# A nanobody against an SCP domain-containing protein

The surface this nanobody covers on its target, an SCP domain-containing protein from fabids, spans helices, strands and loops. It mixes aromatic side chains with many acidic ones.

Target sequence: MGFTRLYFPLSLFCFTGLVLTHVYAFPVRNPNQDFVDAHNAARAQVGVGPLSWNHTLAAYALKYANQQVTKNCEMEHSGGPYGENLAEGYGSMTGEEAVKFWLTEKQHYDYHSNSCVGDECLHYTQVVWRKSVHLGCARVKCHNGWMFVICSYYPPGNIEGQRPY

Starting nanobody: QVQLVESGGGLVQAGGSLRLSCAASGSTSSVIIMGWYRQAPGKQRELVAVINVLGKTNYADSVEGRSTISSDNAKNTVYLQLSSLKPEDTAVYYCNARRLLSRPDPEPYAYWGQGTQVTVSS

This is the structural model for those sequences.
């Protein structure tokens, strides 16, 4: 839930009786919270506990994303020790949009067989992976106008033979 | 393996319209962005328009307001409607498909069609 609080100046000089409600800043949704909120909404739908933001993972994600700026946002996994989802979009891509991308795969996950049916589903299963409790993400704009998005997860999900939930 | 087949190119007079089509076949399951690029003689290939699986579209400035990208997911086909065509729109138009990868994959993350020629006469 995001909204902006406005401060209302209180003028005492004129005693006009104008009581402006304070203009105060409501917390503005930050880009990192978009990632967390979108993940946790999906996790709640399947009864999985929330992820929490982790600065070490976010720093890892940002460092890798910055490397991709000079590679025109080439979609290559980092090869690191974390679970990882990648996304790209031209011009713009919010954290919520990236997570929605990954969640399109939910329709291909068959819970009974614990398998992807008809299509890939591993972006979805990482989003909702119960044992993954930490999240860190980054978004960068590359020189070619594309956005590169990476989320890192710890403990990593998508372990062969295990269930997301 | 994703195969992309463009069609709909041709010769058109300035001010006219064309509708380009790109049909995707093969292993299309992980394709999440499709789009159109163009390359005029002596120029670099440039993005024209993209559409993703959520229906979000983006356009290069050079064609904004004169093009519309759309998709027919049942047919794995994307369309580029070009209108108010100008001689400078003359180019080979290429379809492009981009995949999301959840892990290392021996297949490319991006595929290209063979291109279709659009020629706009003055």
């Amino acid at each position: 839930m995001g909204f902006t609080r406005l401060y209302f100046p209180l003028s005492l000089f004129c005693f006009t009786g104008l009581v402006l409600t304070h203009v105060y800043a409501f917390p503005v949704r930050n880009p990192n919270q978009d990632f967390v909120d979108a993940h946790n909404a999906a996790r709640a739908q399947v009864g999985v506990g929330p992820l929490s933001w982790n600065h070490t993972l976010a720093a890892y994600a940002l460092k890798y994303a910055n490397q991709q700026v000079t590679k025109n946002c080439e979609m290559e996994h980092s090869g690191g020790p974390y679970g990882e989802n990648l996304a790209e979009g031209y011009g713009s891509m919010t954290g919520e949009e990236a997570v929605k991308f990954w969640l399109t795969e939910k329709q291909h996950y068959d819970y009974h067989s614990n398998s992807c049916v008809g299509d890939e589903c591993l972006h979805y299963t990482q989003v909702v992976w119960r044992k993954s409790v930490h999240l860190g993400c980054a978004r960068v704009k590359c020189h070619n106008g594309w956005m590169f998005v990476i989320c890192s997860y710890y403990p990593p999900g998508n372990i062969e033979g295990q269930r997301p939930y | 393996q994703v195969q992309l087949v463009e069609s709909g190119g041709g010769l058109v007079q300035a001010g006219g319209s064309l509708r380009l089509s790109c049909a995707a076949s093969g292993s299309t399951s992980s394709v999440i962005i499709m789009g159109w690029y163009r390359q005029a003689p002596g120029k670099q290939r440039e993005l024209v328009a993209v559409i993703n699986v959520l229906g979000k579209t983006n356009y290069a400035d050079s064609v904004e307001g004169r093009s519309t990208i759309s998709s027919d997911n049942a047919k794995n086909t994307v369309y580029l409607q070009l209108s108010s065509l100008k001689p400078e729109d003359t180019a080979v138009y290429y379809c492009n498909a981009r995949r999301l990868l959840s892990r290392p994959d021996p297949e490319p993350y991006a595929y290209w069609g063979q291109g279709t020629q659009v020629t706009v006469s003055s």

Residues are numbered sequentially along each chain, not by an antibody scheme, and CDR1 to CDR3 are the nanobody's binding loops. Every structure and every effect on binding described here is computed, not measured. Each trial edits the best design so far and is compared with it.

## Across the binding loops

Q: What happens when the starting nanobody takes Asn52→Gln in CDR2 and Arg103→Leu in CDR3?

A: The pair is expected to reduce affinity greatly and is dropped. Gln52 still touches the target's Phe101, and Leu103 lies against its His77, but the backbones of binder residues 101 and 103 lose their hydrogen bonds to His77. That loss may explain the result, though neither edit can be blamed alone.

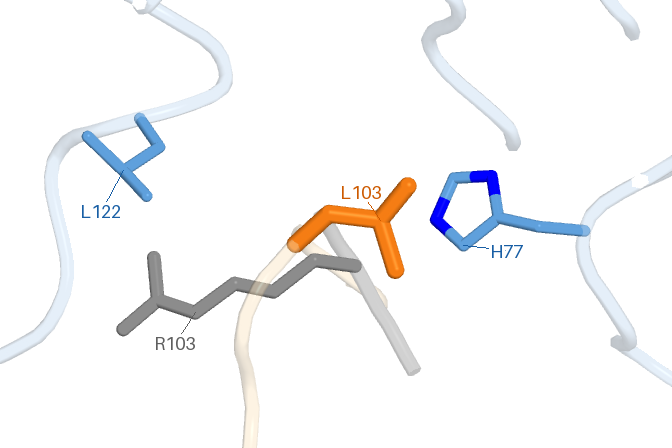
Arg103→Leu beside the target's His77 and Leu122, with the old side chain gray, the new one orange and target residues blue. In every panel, a dashed line is a polar contact in that particular model; some don't hold up in repeat predictions, and the text doesn't count them.

Q: How does Ser29→Thr in CDR1 fare?

A: It is predicted to be harmless but no help, so serine stays. Threonine keeps contact with the target's Asp119 without serine's hydrogen bond. Elsewhere, the binder's Leu54 gains the target's Thr104, while its Asn52 leaves Phe101 and its Leu101 loses a backbone hydrogen bond to His123.

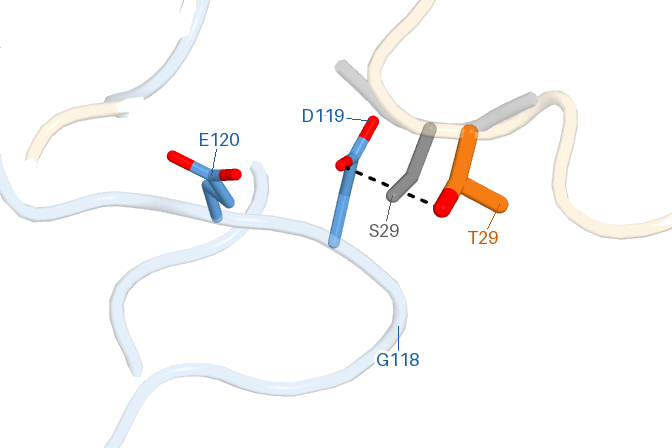
Ser29→Thr with the target's Gly118, Asp119 and Glu120.

Q: What does Ile32→Val, also in CDR1, do?

A: It comes out ahead in the prediction and is kept. Both side chains rest against the target's Phe101, so the contacts do not explain the gain. Valine, one carbon smaller, may fit more easily beside the ring.

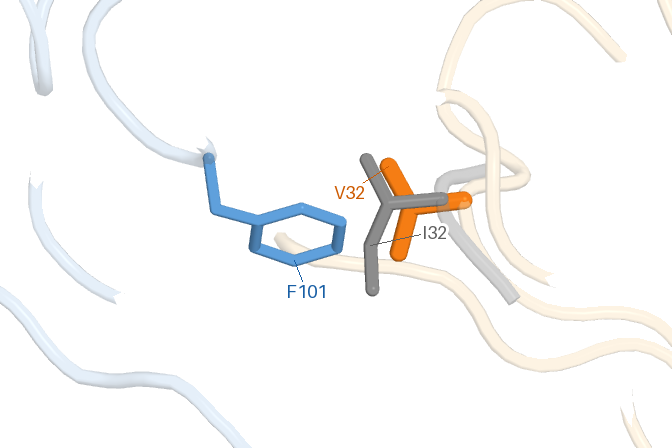
Ile32→Val next to the target's Phe101.

## The target's strands and neighbouring helix

Q: What follows from Asn58→Leu in CDR2?

A: The edit is predicted to be harmful and is dropped. Asparagine touches the target's Tyr90 and hydrogen-bonds to its backbone, whereas leucine can only touch it. The binder's framework residue Leu47 also loses the target's Trp146. A polar group seems useful beside this strand.

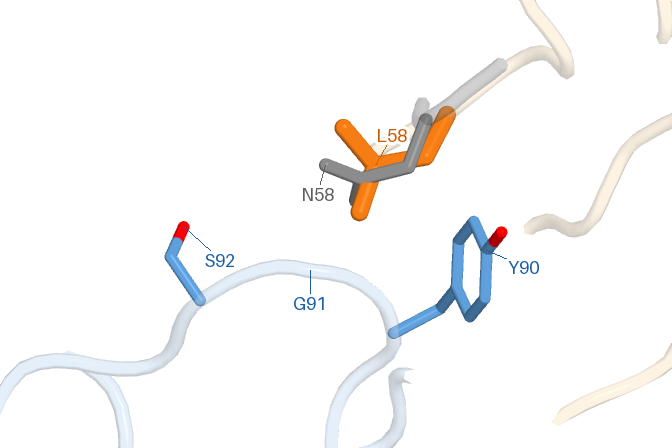
Asn58→Leu with the target's Tyr90, Gly91 and Ser92.

Q: How does the design respond to Arg98→Asn in CDR3?

A: It falls behind in the prediction, so arginine stays. Arg98 forms a salt bridge with the target's Glu88 and lies against Trp146. The short, neutral asparagine offers just a hydrogen bond to Glu88, and the binder's Leu100 loses the target's Phe101. New contacts between the binder's Tyr109 and Glu88 apparently do not compensate.

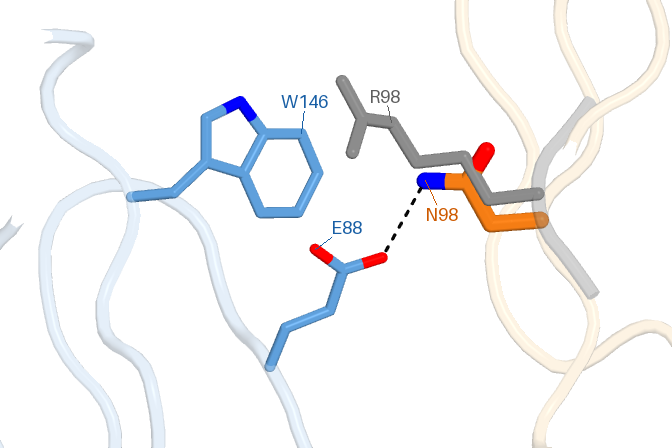
Arg98→Asn with the target's Glu88 and Trp146.

Q: What about Leu54→Glu and Lys56→Ser together in CDR2?

A: They are expected to reduce affinity sharply and are discarded. Before the edits, Leu54 touches the target's Lys100 and Phe101, while Lys56 hydrogen-bonds to Ser92 and forms a salt bridge with Glu97. Afterwards, the complex cannot be modelled reliably. Removing a positive charge and adding a negative one near Glu97 is a plausible cause, as is losing leucine's nonpolar surface.

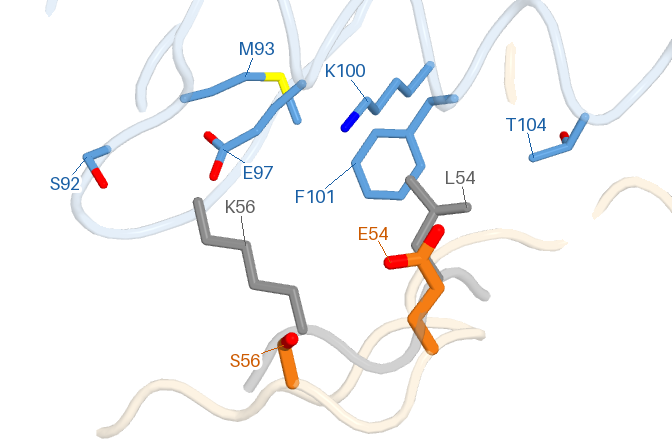
Leu54→Glu and Lys56→Ser with the target's Ser92, Glu97, Lys100 and Phe101.

## CDR3 and the acidic surface

Q: What is the effect of Leu101→Arg in the binder's CDR3?

A: It is expected to enhance affinity and is carried forward. Leucine's backbone hydrogen-bonds to the target's His77. Arginine keeps that bond and adds a backbone bond to His123, a hydrogen bond to the Met75 backbone and a salt bridge with Glu76. The binder's Ser29, Val53 and Leu54 also gain contacts with the target's His108, Thr104 and Glu97 respectively, so the benefit may not be purely local.

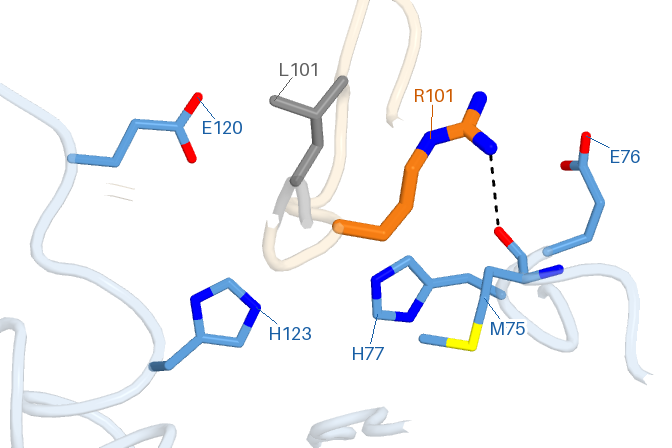
Leu101→Arg with the target's Met75, Glu76, His77 and His123.

Q: Where does Arg98→Tyr leave the design?

A: It comes out far behind in the prediction and is dropped. Tyrosine keeps contact with the target's Trp146 but cannot form the salt bridge with Glu88, and the binder's Arg99 loses its own bridge to Glu120. Together with the asparagine result, this suggests that position 98 needs positive charge.

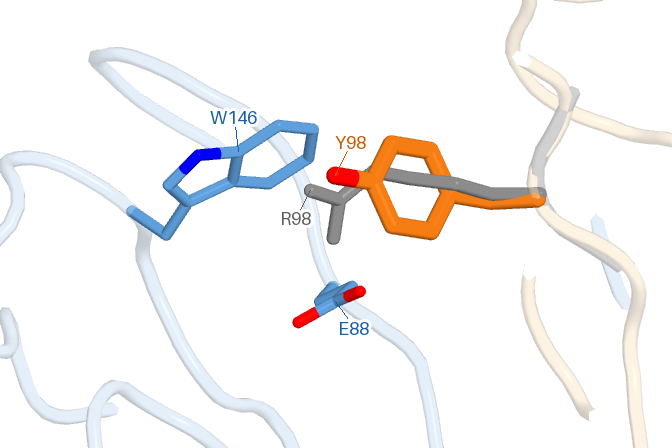
Arg98→Tyr beside the target's Glu88 and Trp146.

Q: What do Pro104→Tyr and Ala110→Asn, both in CDR3, bring?

A: The pair is predicted to be helpful, and both edits are kept. Neither position touches the target consistently, before or after, but the binder's Arg103 gains a backbone hydrogen bond to the target's His77. The effect may work through loop shape, and it cannot be assigned to either edit.

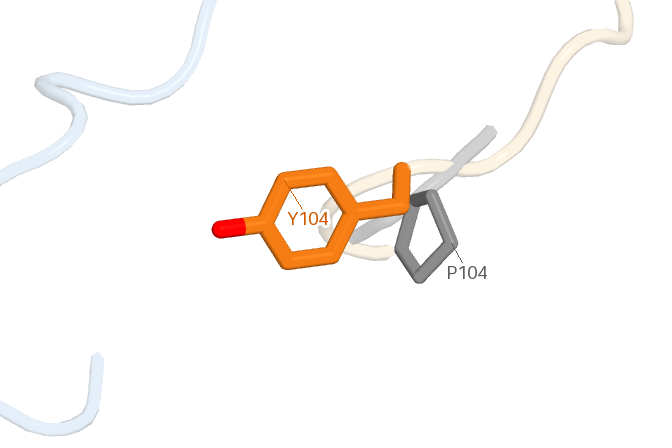
Pro104→Tyr, with no target residue close enough to be drawn.

Q: Does Arg103→Lys make a difference?

A: Predicted affinity is about unchanged, and arginine stays. Lysine keeps the positive charge, the contact with the target's His77 and the backbone hydrogen bond to it. Hydrogen bonds from binder residue 103 to the target's Tyr82 backbone and from Arg101 to the Met75 backbone disappear, so both look dispensable.

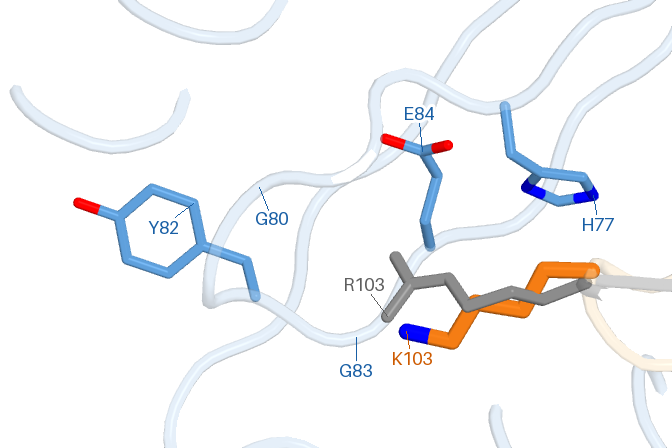
Arg103→Lys with the target's His77, Tyr82 and Glu84.

Q: What comes of combining Arg103→Asp and Tyr109→Leu in CDR3?

A: The combination is predicted to be harmful and is dropped. Asp103 touches and hydrogen-bonds to the target's His77, but the backbone bonds from binder residues 101 and 103 to that histidine vanish, as does the bond to Tyr82. Leu109 touches the target's Met75, as tyrosine does. The lost His77 bonds echo the earlier pair containing Leu103, though either edit could be responsible.

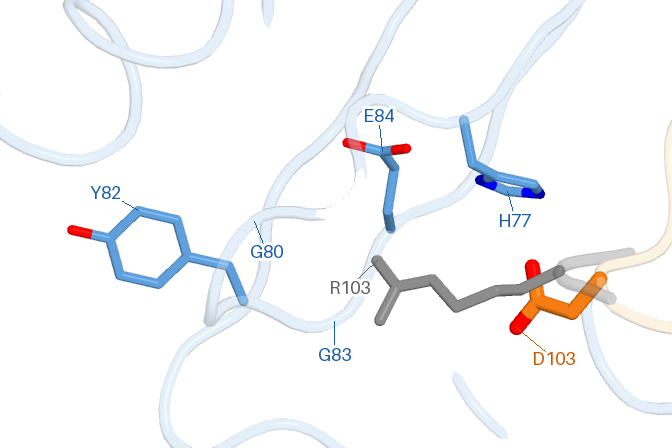
Arg103→Asp with the target's His77, Tyr82 and Glu84.

Q: And Arg98→Asp with Tyr109→Leu?

A: This pair is expected to reduce affinity greatly and is discarded. No dependable model of the complex emerges, so the new contacts are unknown. Aspartate puts a negative charge where arginine pairs with the target's Glu88. Repulsion would fit the other results at position 98, but losing Tyr109's ring beside the target's Met75 may contribute.

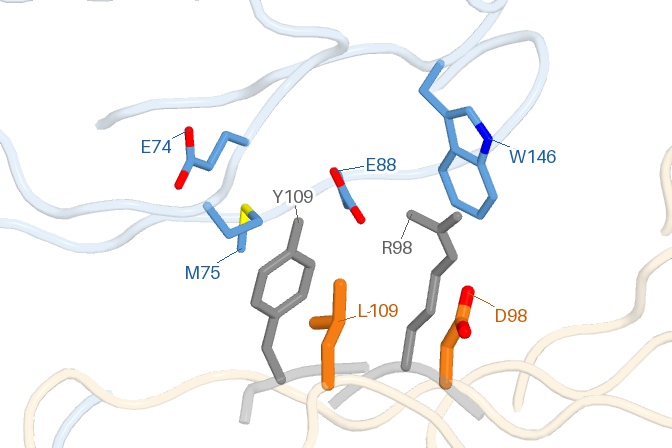
Arg98→Asp and Tyr109→Leu with the target's Glu74, Met75, Glu88 and Trp146.

## Around the target's Met75

Q: How does Tyr109→Met fare on its own?

A: It comes out behind in the prediction, so tyrosine stays. Both residues touch the target's Met75, and the contacts show no clear cause. A flat, rigid ring may sit against that methionine better than a flexible chain does.

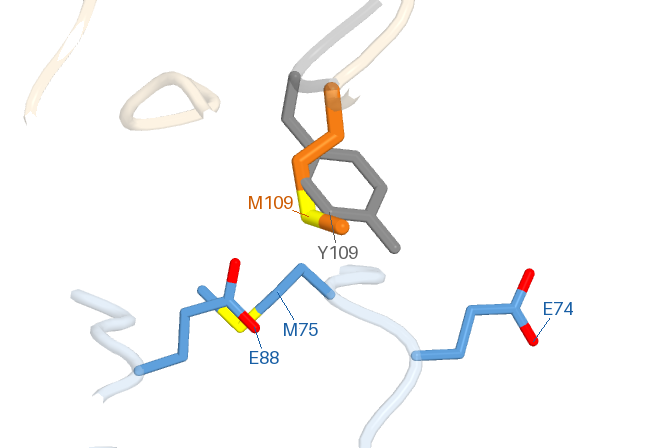
Tyr109→Met with the target's Glu74, Met75 and Glu88.

Q: What about Tyr109→His?

A: The edit is predicted to be harmless, with no gain, and is not adopted. Histidine keeps the contact with the target's Met75 and adds a hydrogen bond to Glu88. This fits a preference for a ring at position 109, and shows that an extra hydrogen bond need not improve a design.

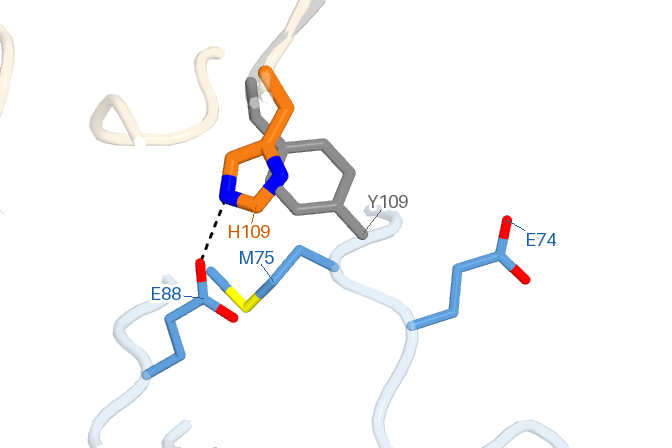
Tyr109→His beside the target's Glu74, Met75 and Glu88.

Q: What happens with Arg101→Leu, which restores the binder's original residue?

A: It comes out about level in the prediction, and arginine stays. Leucine gives up the salt bridge with the target's Glu76 and the hydrogen bond to Met75, but nestles against Met75, Glu76 and His77 and keeps the backbone bonds to His77 and His123. The binder's Tyr104 and Tyr109 gain contacts with the target's Leu122 and Glu88 respectively. Arginine's earlier advantage thus seems to depend on the rest of the loop, which has since changed at positions 104 and 110.

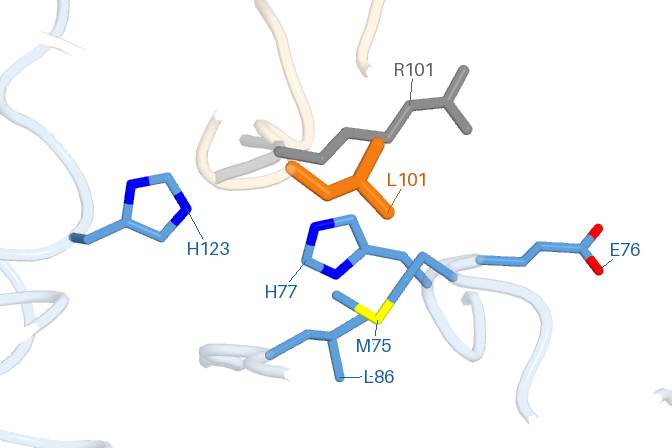
Arg101→Leu with the target's Met75, Glu76, His77 and His123.

## CDR1 and the aromatic patch

Q: What does Val32→Pro do?

A: It is expected to reduce affinity and is dropped. Proline still touches the target's Phe101, but the binder's Ser29 and Ser30 lose hydrogen bonds to the target's His108 and Asp119 respectively, and its Leu54 loses Glu97. Proline's constrained backbone may shift CDR1, at a cost that a new bond from the binder's Arg103 to the target's Gly80 does not offset.

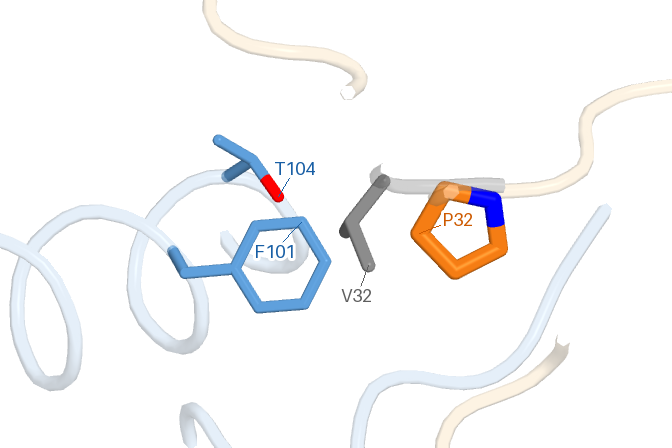
Val32→Pro with the target's Phe101 and Thr104.

Q: How does the neighbouring Ile33→His fare?

A: It is predicted to be neutral, so isoleucine stays. Ile33 touches the target's Glu88, Phe101 and Trp146. Histidine keeps both aromatic partners and hydrogen-bonds to the Glu88 backbone. That may balance losses elsewhere, including the contacts of the binder's Leu47 and Val50 with Trp146.

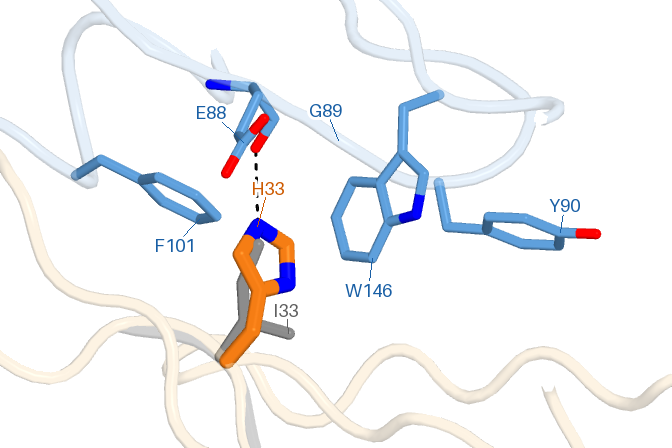
Ile33→His with the target's Glu88, Phe101 and Trp146.

Q: And Ile33→Leu?

A: Affinity is expected to stay about the same, and the edit is not kept. Leucine touches the target's Glu88, Phe101 and Trp146 just as isoleucine does, with small gains and losses elsewhere. The position seems to accept various medium-sized side chains that reach both rings.

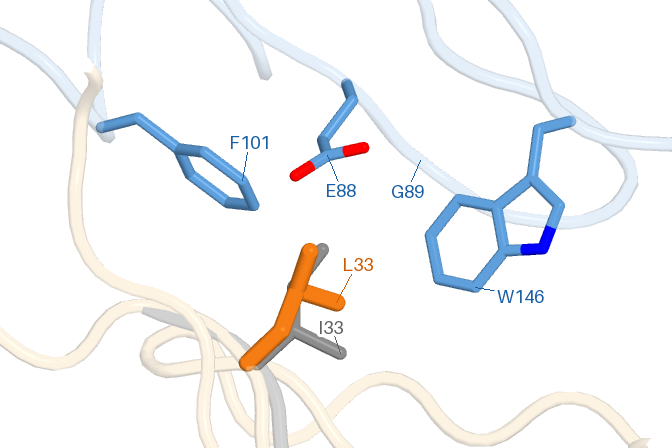
Ile33→Leu beside the target's Glu88, Phe101 and Trp146.

## The whole interface

The best design overall carries Ile32→Val, Leu101→Arg, Pro104→Tyr and Ala110→Asn. It comes out far ahead of the starting nanobody in the prediction, and its interface is modelled with confidence.

Final nanobody: QVQLVESGGGLVQAGGSLRLSCAASGSTSSVVIMGWYRQAPGKQRELVAVINVLGKTNYADSVEGRSTISSDNAKNTVYLQLSSLKPEDTAVYYCNARRLRSRYDPEPYNYWGQGTQVTVSS

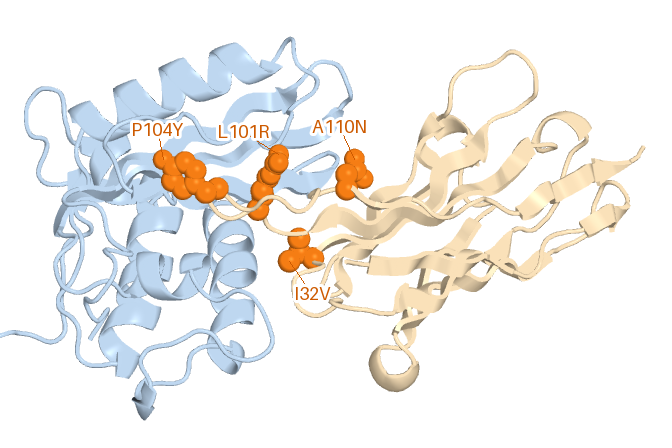
The whole final complex, with the target pale blue, the binder pale orange and side chains that differ from the start as orange spheres.

The predictions favor a binder that covers the target's Phe101, Trp146 and Tyr90 with mostly nonpolar side chains, here at positions 32, 33, 47, 50, 53, 54 and 100. Valine does best of those tried at 32, while 33 is more forgiving. Polar asparagine is preferred to leucine at 58, and an aromatic ring suits 109, beside the target's Met75.

They also favor positive charge facing the target's acids, most clearly Arg98 against Glu88, and probably Lys56 against Glu97. CDR3 does well when its backbone hydrogen-bonds to the target's His77 and His123, with arginine or lysine at 103. With Tyr104 and Asn110 in place, either arginine or leucine serves at 101.

The predictions argue against replacing Arg98, putting proline at 32 or putting methionine at 109. Acidic residues at 54, 98 and 103 also look unwise, although each is tested only alongside another edit.